Mutations in a nanobody against a bacterial RidA family protein

The target was a bacterial RidA family protein: MTNLKAPTPVGPYSMFRYLSNKTNWTMAGSIPIDPLSGKLNNDTVEDEVNQVFDNIEAVLAENDKTLKDIGKFTVFLMDLSYTPLVNAEIEKRIKGAYPARSTIQVAGLPMGSRVEIECLG

The starting nanobody, numbered sequentially along the chain: QVQLVESGGGMVQPGGSLRLSCAASGFLIRRFMLSWVRRAPGKGPEWVSTINVHGSRTNYADSVKGRFTISRDNAKNTLYLQMNSLKPEDTALYYCAAIRIQYMTHHWGQGTQVTVSS

Predicted structure:
């Protein structure tokens, strides 16, 4: 079996870590990186939101968790007008009993992303 | 250990169909996004398709949209690629990959050959 590595993640951080109690956890903010190519999936803001949630679900699944294990989202947007796109995707994927949330407009995000979302639970 | 084994390749005439399978052992595919990648003669790796962990979203390279369908069966621990309306340009060694997004790495199979010719 041959393993080919994707491009290296940006910076010295973990995508997922348990806190010191070994029960609760946090994730790095997810940006809309295509995990195969290492490039952004950013033709539209909708593409960015979809990719961010796919990436979050994948990191959670690697750690035996689902979106229902999230206690809080922190949503960073280049423009708050993108908020309905995030709301729609949360409603589509979680279907009630939604996490706590902060939504913040920022001056910039990594690699020119328009959406970044971090999670903890 | 962790292993991905592709099968279902072969020779087929243009316009024909093939269904590739990728059986995983040593891990559960339900924990990973999965992709198909191909390597044509004289070319580097080309991404074909990706499916999210639940199977609810799929993406395709423009060259295969409308002709190929990626699917997964988490209960059988198997990934599939249905290839219809095959063209000579689809001739390649086809690999499945399990995407380890937490580390930005991939596990690959050995590949299965697809040859499309008259």
């Amino acid at each position: 079996m041959t393993n080919l590595k994707a491009p290296t993640p940006v910076g010295p951080y973990s995508m997922f870590r348990y806190l010191s109690n070994k029960t609760n956890w946090t994730m790095a903010g997810s940006i809309p990186i295509d995990p195969l190519s290492g490039k952004l999936n950013n033709d539209t803001v909708e593409d960015e939101v979809n990719q961010v949630f796919d990436n979050i679900e994948a990191v959670l699944a690697e750690n035996d968790k689902t979106l229902k294990d999230i206690g809080k989202f922190t949503v960073f947007l280049m423009d708050l007008s993108y908020t309905p796109l995030v709301n729609a995707e949360i409603e589509k994927r979680i279907k009630g009993a939604y996490p706590a949330r902060s939504t913040i407009q920022v001056a910039g995000l990594p690699m020119g992303s328009r959406v970044e979302i971090e999670c903890l639970g | 250990q962790v292993q991905l084994v592709e099968s279902g390749g072969g020779m087929v005439q243009p316009g024909g169909s093939l269904r590739l399978s990728c059986a995983a052992s040593g891990f559960l595919i339900r924990r990973f996004m999965l992709s198909w990648v191909r390597r044509a003669p004289g070319k580097g790796p080309e991404w074909v398709s990706t499916i999210n962990v639940h199977g609810s979203r799929t993406n395709y390279a423009d060259s295969v949209k409308g002709r190929f369908t990626i699917s997964r069966d988490n209960a059988k621990n198997t990934l599939y690629l249905q290839m219809n309306s095959l063209k000579p340009e689809d001739t390649a060694l086809y690999y499945c990959a399990a995407i380890r997004i937490q580390y930005m790495t991939h596990h690959w199979g050995q590949g299965t050959q697809v040859t499309v010719s008259s």

Every structure here, and every gain, loss or tie in binding, was computed rather than measured.

1. The Val53His mutant was evaluated, and the predicted verdict was detrimental. In the nanobody's CDR2, Val53 had rested against Glu57, Ala58 and Ala61 on a target helix. Histidine lost Ala58, and the neighbouring binder residue Asn52 lost its hydrogen bond to target Asp54. The ring probably fitted poorly so close to the helix, and the starting design remained the current lead.

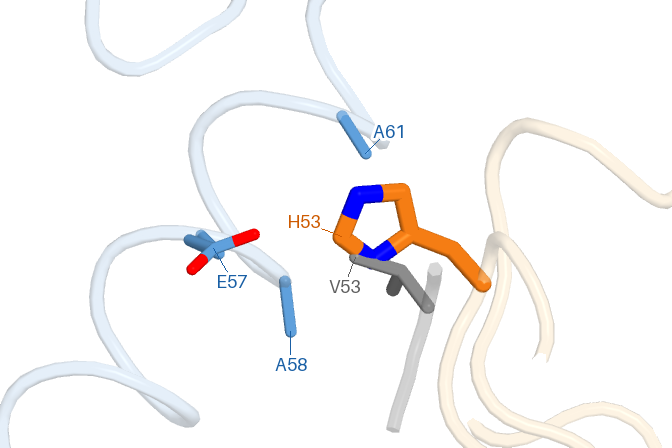
Val53His beside target Glu57, Ala58 and Ala61, with the old side chain in gray, the new one in orange and target residues in blue. These views use one predicted model apiece and draw its polar contacts as dashes; a bond that most other predictions lack is treated as absent in the text.

2. With Ser35Glu, the modelled interface was far worse than that of the current lead. Ser35 in CDR1 had only grazed target Leu36, and the mutant could not be placed reliably on the target. A longer, charged side chain may have been costly next to that hydrophobic leucine.

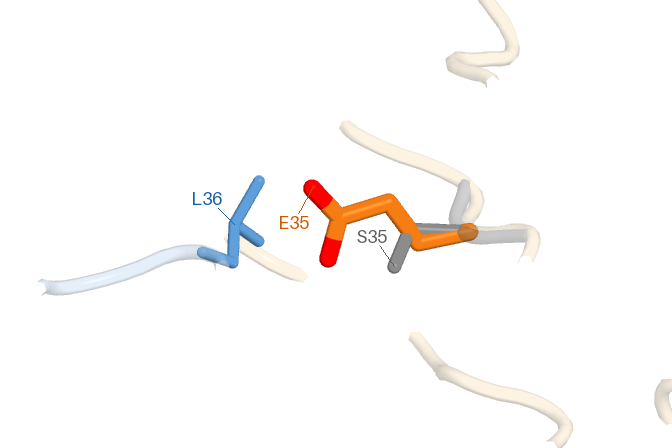
Ser35Glu near target Leu36, with the mutant laid onto the earlier design's pose.

3. With Asn52Phe and Arg100Asn together, affinity was expected to fall sharply. Asn52 in CDR2 had hydrogen-bonded to target Asp54, while Arg100 in CDR3 had just brushed target Glu62. A phenylalanine side chain cannot make that hydrogen bond, but with two mutations and no dependable complex, neither could be singled out.

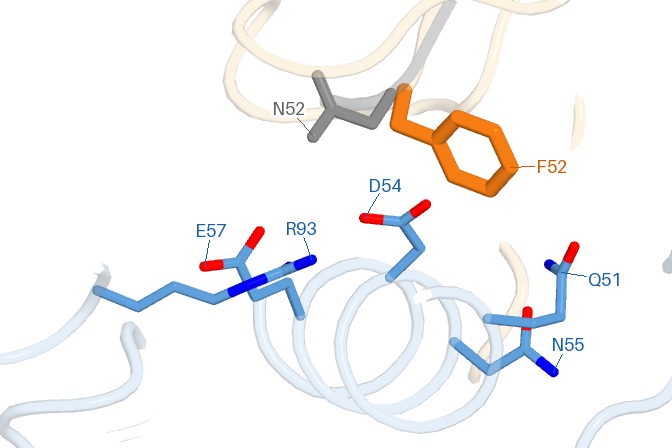
Asn52Phe laid onto the earlier pose, with target Gln51, Asp54, Asn55, Glu57 and Arg93.

4. Here was the deal with Arg57Lys: it was predicted to bind worse. Arg57 in CDR2 had lain against target Asn50 and Asp54, forming a salt bridge with the latter. Lysine kept the bridge but lost the packing, and binder Asn52 lost its hydrogen bond to the same aspartate. Positive charge alone apparently could not replace arginine's broad, flat guanidinium group.

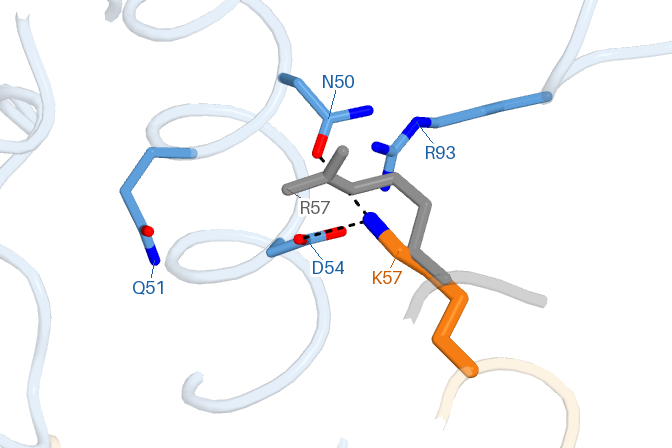
Arg57Lys with target Asn50, Gln51, Asp54 and Arg93.

5. The Tyr103Arg mutant bound far better in the prediction and became the current lead. Tyr103 in CDR3 had scarcely reached target Pro9, and arginine made no consistent target contact. In the framework, Val37 picked up target Leu4 while Trp108 let go of target Thr2. These small shifts did not explain so large a gain.

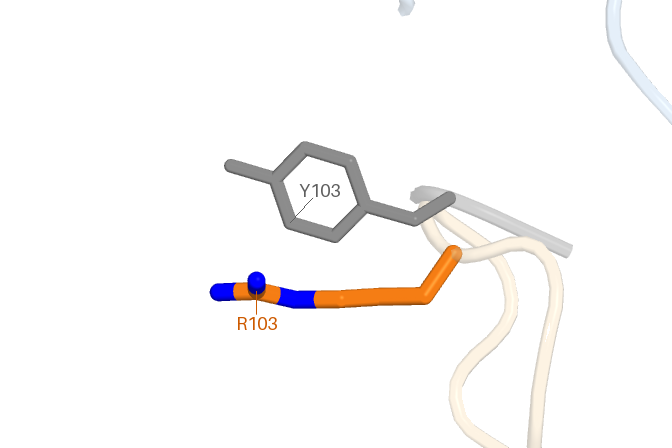
Tyr103Arg, with no target residue close enough to be drawn.

6. Per the model, Val53Thr severely impaired recognition of the target. In the current lead, the valine touched target Ala58 and Ala61, whereas threonine kept only Ala58. The two side chains are nearly the same shape, so the likely problem was a polar hydroxyl replacing a methyl group against nonpolar alanines.

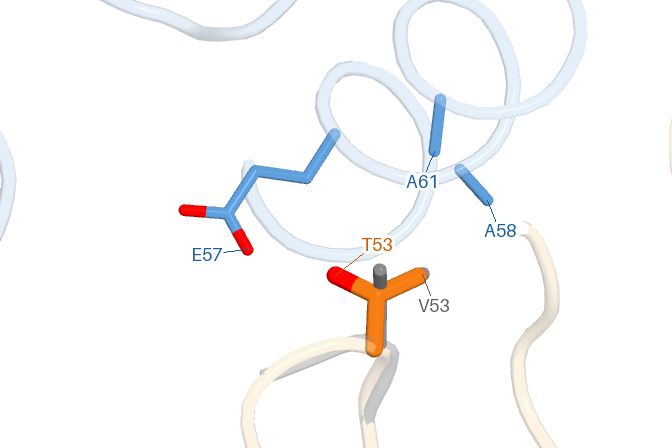
Val53Thr with target Glu57, Ala58 and Ala61.

7. For Phe32Tyr plus Gln102Phe, the computed verdict was strongly detrimental. Either ring at CDR1 position 32 leaned on target Glu62. In CDR3, Phe102 kept glutamine's contacts with target Met15, Val59 and Glu62 and added Phe16, but gave up the hydrogen bond to Glu62. That loss may have outweighed the extra packing, although the tyrosine could also have contributed.

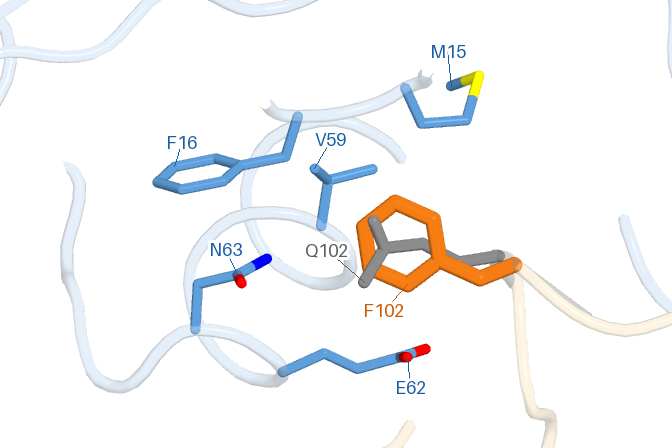
Gln102Phe with target Met15, Phe16, Val59, Glu62 and Asn63.

8. The predicted interface for Val53Ile was about as good as that of the current lead, which kept its valine. Isoleucine held on to target Ala58 and traded Ala61 for Glu57. Like valine, it is nonpolar and branched at the beta carbon, which may explain why it was tolerated.

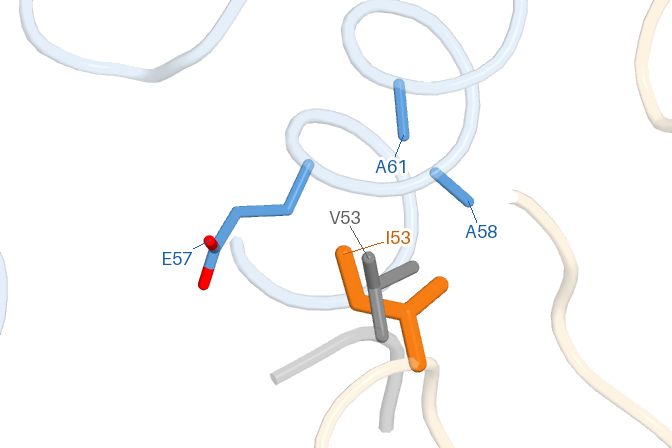
Val53Ile with target Glu57, Ala58 and Ala61.

9. With Met33Glu, affinity was expected to drop steeply. Met33 in CDR1 had nestled against target Pro35, Asp54 and Ala58, and the mutant gave no trustworthy binding geometry. Glutamate would plausibly have put a negative charge in a largely nonpolar spot, right beside an aspartate.

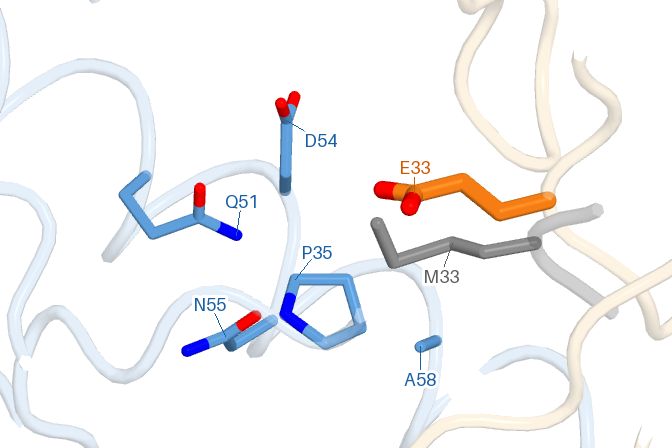
Met33Glu with target Pro35, Gln51, Asp54, Asn55 and Ala58.

10. As for Ser35Trp with Asn52Tyr, the pair was predicted to bind far worse. The serine had sat at the edge of target Leu36, and the asparagine had touched and hydrogen-bonded to target Asp54. No reliable complex emerged. Crowding by the large aromatic rings was a reasonable guess, but their effects could not be separated.

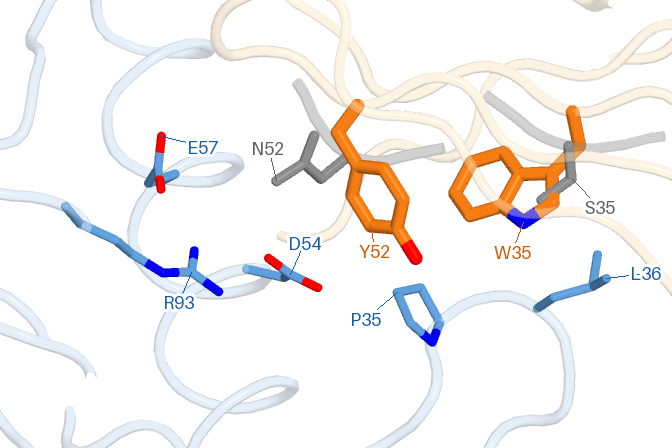
Asn52Tyr and Ser35Trp with target Pro35, Leu36, Asp54, Glu57 and Arg93.

11. The mutant carrying Arg57Leu and Ile99Arg bound far worse in the model, with no convincing placement. Leucine could not reproduce arginine's salt bridge to target Asp54. Meanwhile, CDR3 position 99, which had covered target Pro35 and Leu36, went from hydrophobic to charged. Either change might have been enough.

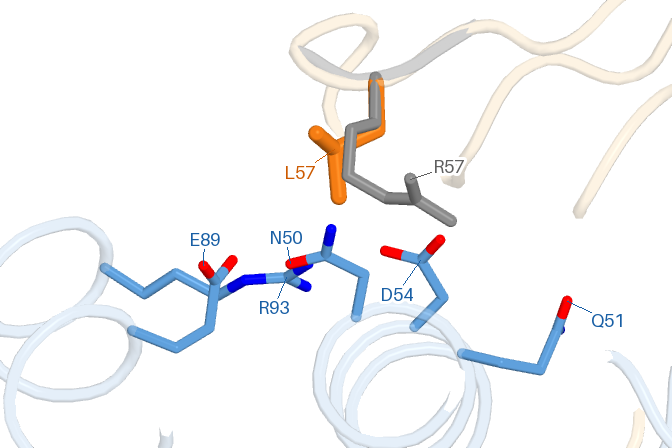
Arg57Leu laid onto the earlier pose, with target Asn50, Gln51, Asp54, Glu89 and Arg93.

12. Per the model, Arg31Lys with Ile101Val enhanced recognition, and both joined Tyr103Arg in the current lead. Lys31 in CDR1 preserved the salt bridge to target Asp64 and the contact with Ala61, and added Glu62. Val101 in CDR3 retained isoleucine's contacts with target Pro35, Asn55, Ala58 and Val59, plus its backbone hydrogen bond to Glu62. The smaller side chains may have seated more comfortably, but neither was tested alone.

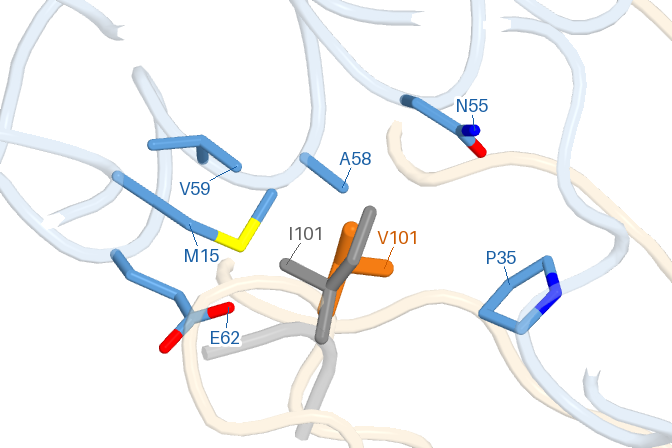
Ile101Val with target Met15, Pro35, Asn55, Ala58, Val59 and Glu62.

13. Val53Leu was evaluated and came out detrimental to predicted binding. Leucine kept target Glu57 and Ala58 but lost Ala61. Isoleucine had lost that contact without penalty, so the difference may have lain in shape, since leucine branches farther from the backbone.

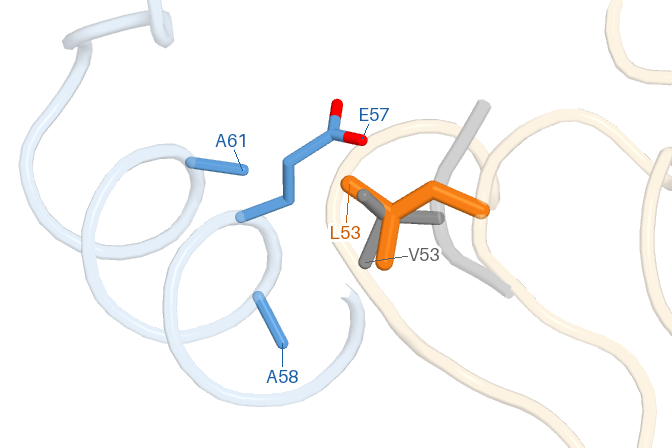
Val53Leu with target Glu57, Ala58 and Ala61.

14. The computed interface for Lys31Leu was worse than that of the current lead. The salt bridge to target Asp64 disappeared, and leucine merely skimmed target Ala58, Ala61 and Glu62. Binder Phe32 also came away from target Glu62. This acidic end of the helix seemed to prefer a positive partner.

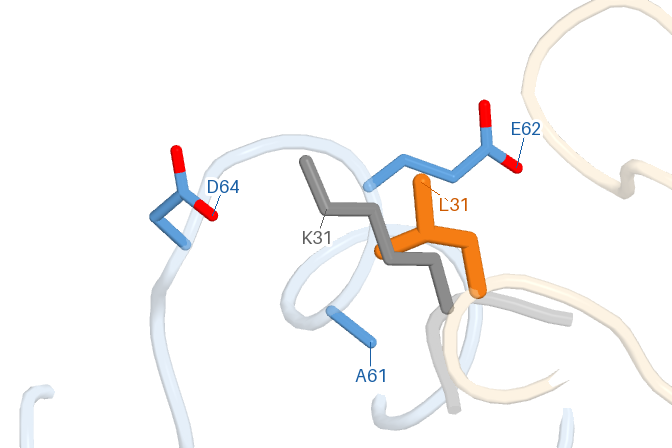
Lys31Leu with target Ala61, Glu62 and Asp64.

15. With Arg30Lys and Arg57Gln, affinity was expected to decrease greatly, and the mutant's position on the target was uncertain. Arg30 in CDR1 had made only glancing contact with target Ala61, whereas Arg57 had supplied a salt bridge to target Asp54. That made the glutamine the likelier culprit, though the pair did not prove it.

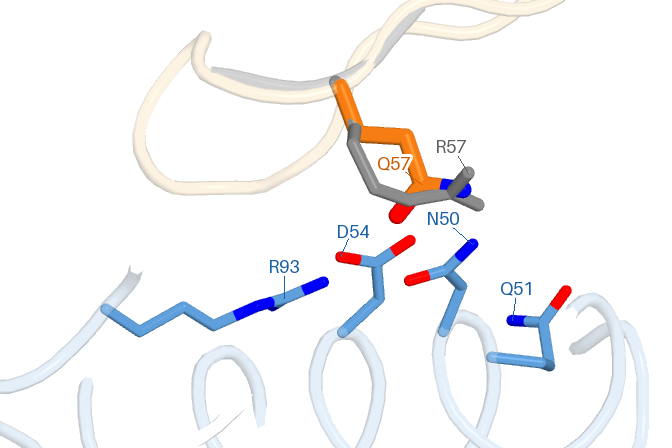
Arg57Gln laid onto the earlier pose, with target Asn50, Gln51, Asp54 and Arg93.

16. The story with Arg57Asn was weaker predicted binding. Asparagine still touched target Asp54, but a hydrogen bond replaced the salt bridge and the contact with target Asn50 vanished. Removing a positive charge from the vicinity of target Arg93 apparently did not compensate.

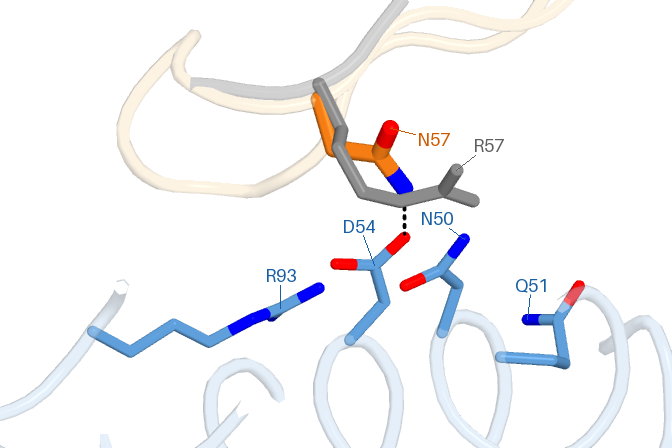
Arg57Asn with target Asn50, Gln51, Asp54 and Arg93.

17. The mutant combining Val101Phe and Gln102Lys bound worse, by prediction. Phe101 kept valine's contacts and also reached target Met15. Lys102 touched target Glu62, but lost glutamine's packing against Met15 and Val59 and its hydrogen bond to Asn63. Those losses may have dominated, though the bulkier ring could have shared the blame.

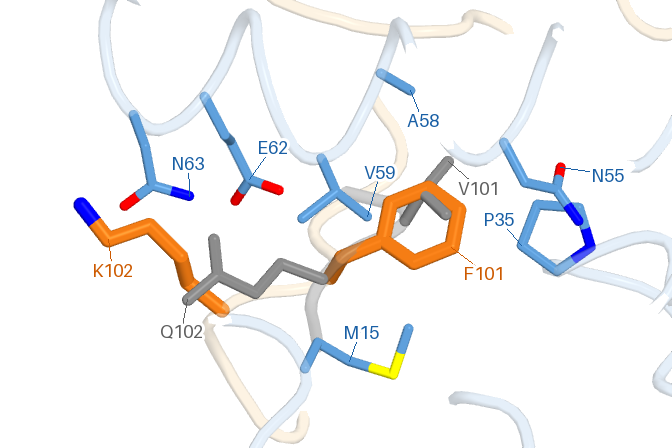
Val101Phe and Gln102Lys with target Met15, Pro35, Asn55, Ala58, Val59, Glu62 and Asn63.

18. Per the model, Arg100Ser improved recognition, and it was carried into the current lead. Arg100 in CDR3 had by then formed a salt bridge with target Glu62, which serine replaced with a hydrogen bond. Binder Arg30 also gained a salt bridge to target Asp64, and framework Tyr95 met target Met1. The compact serine perhaps let the loops settle better around the end of the helix.

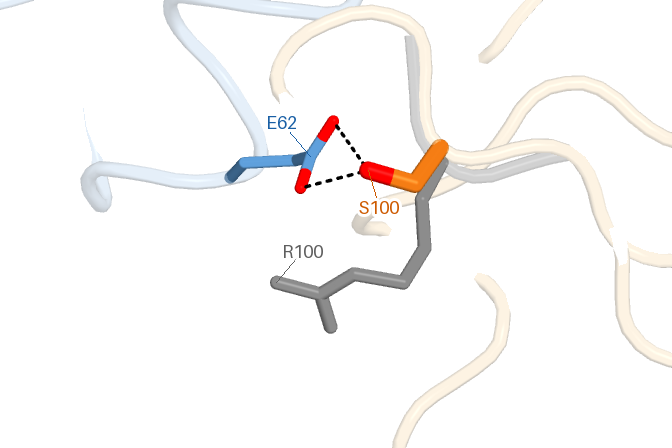
Arg100Ser with target Glu62.

The best design overall carried Arg31Lys, Arg100Ser, Ile101Val and Tyr103Arg. It had a confidently modelled interface and was predicted to bind far better than the start.

Its sequence: QVQLVESGGGMVQPGGSLRLSCAASGFLIRKFMLSWVRRAPGKGPEWVSTINVHGSRTNYADSVKGRFTISRDNAKNTLYLQMNSLKPEDTALYYCAAISVQRMTHHWGQGTQVTVSS

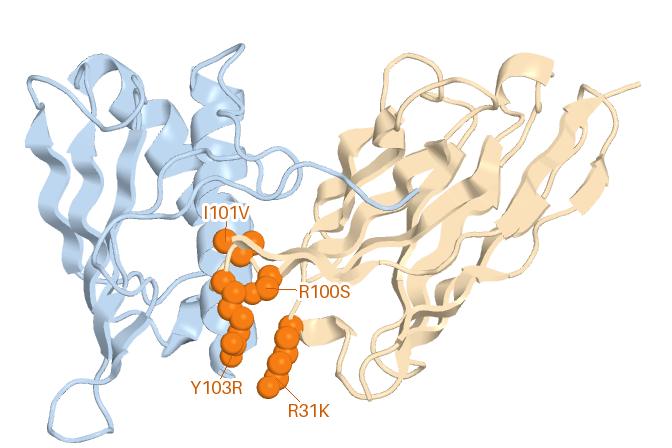
The whole final complex, with the target in pale blue, the binder in pale orange and the side chains that differ from the start as orange spheres.

Taken together, the predictions favored a binder that met the target's acidic stretch from Asp54 to Asp64 with positive and polar groups at both ends and nonpolar ones in between. At one end, binder Arg57 and Asn52 held target Asp54, and arginine outperformed both lysine and asparagine at position 57. At the other, binder Arg30 and Lys31 paired with target Asp64, while Ser100 and Gln102 hydrogen-bonded to target Glu62 and Asn63.

Between them, the predictions favored binder Met33, Val101 and a nonpolar, beta-branched valine or isoleucine at 53, all around target Ala58. Binder Ile99, Trp47 and Trp108 together covered the target loop at Pro35 and Leu36. Arginine was strongly preferred to tyrosine at binder position 103, for reasons the contacts left open.

The binder changes to avoid were glutamate at 33 or 35, threonine, histidine or leucine at 53, and loss of the positive charge at 31 or 57. Aromatic residues at 52 and replacements for Gln102 also fared poorly in the predictions, although they were only ever tried alongside a second mutation.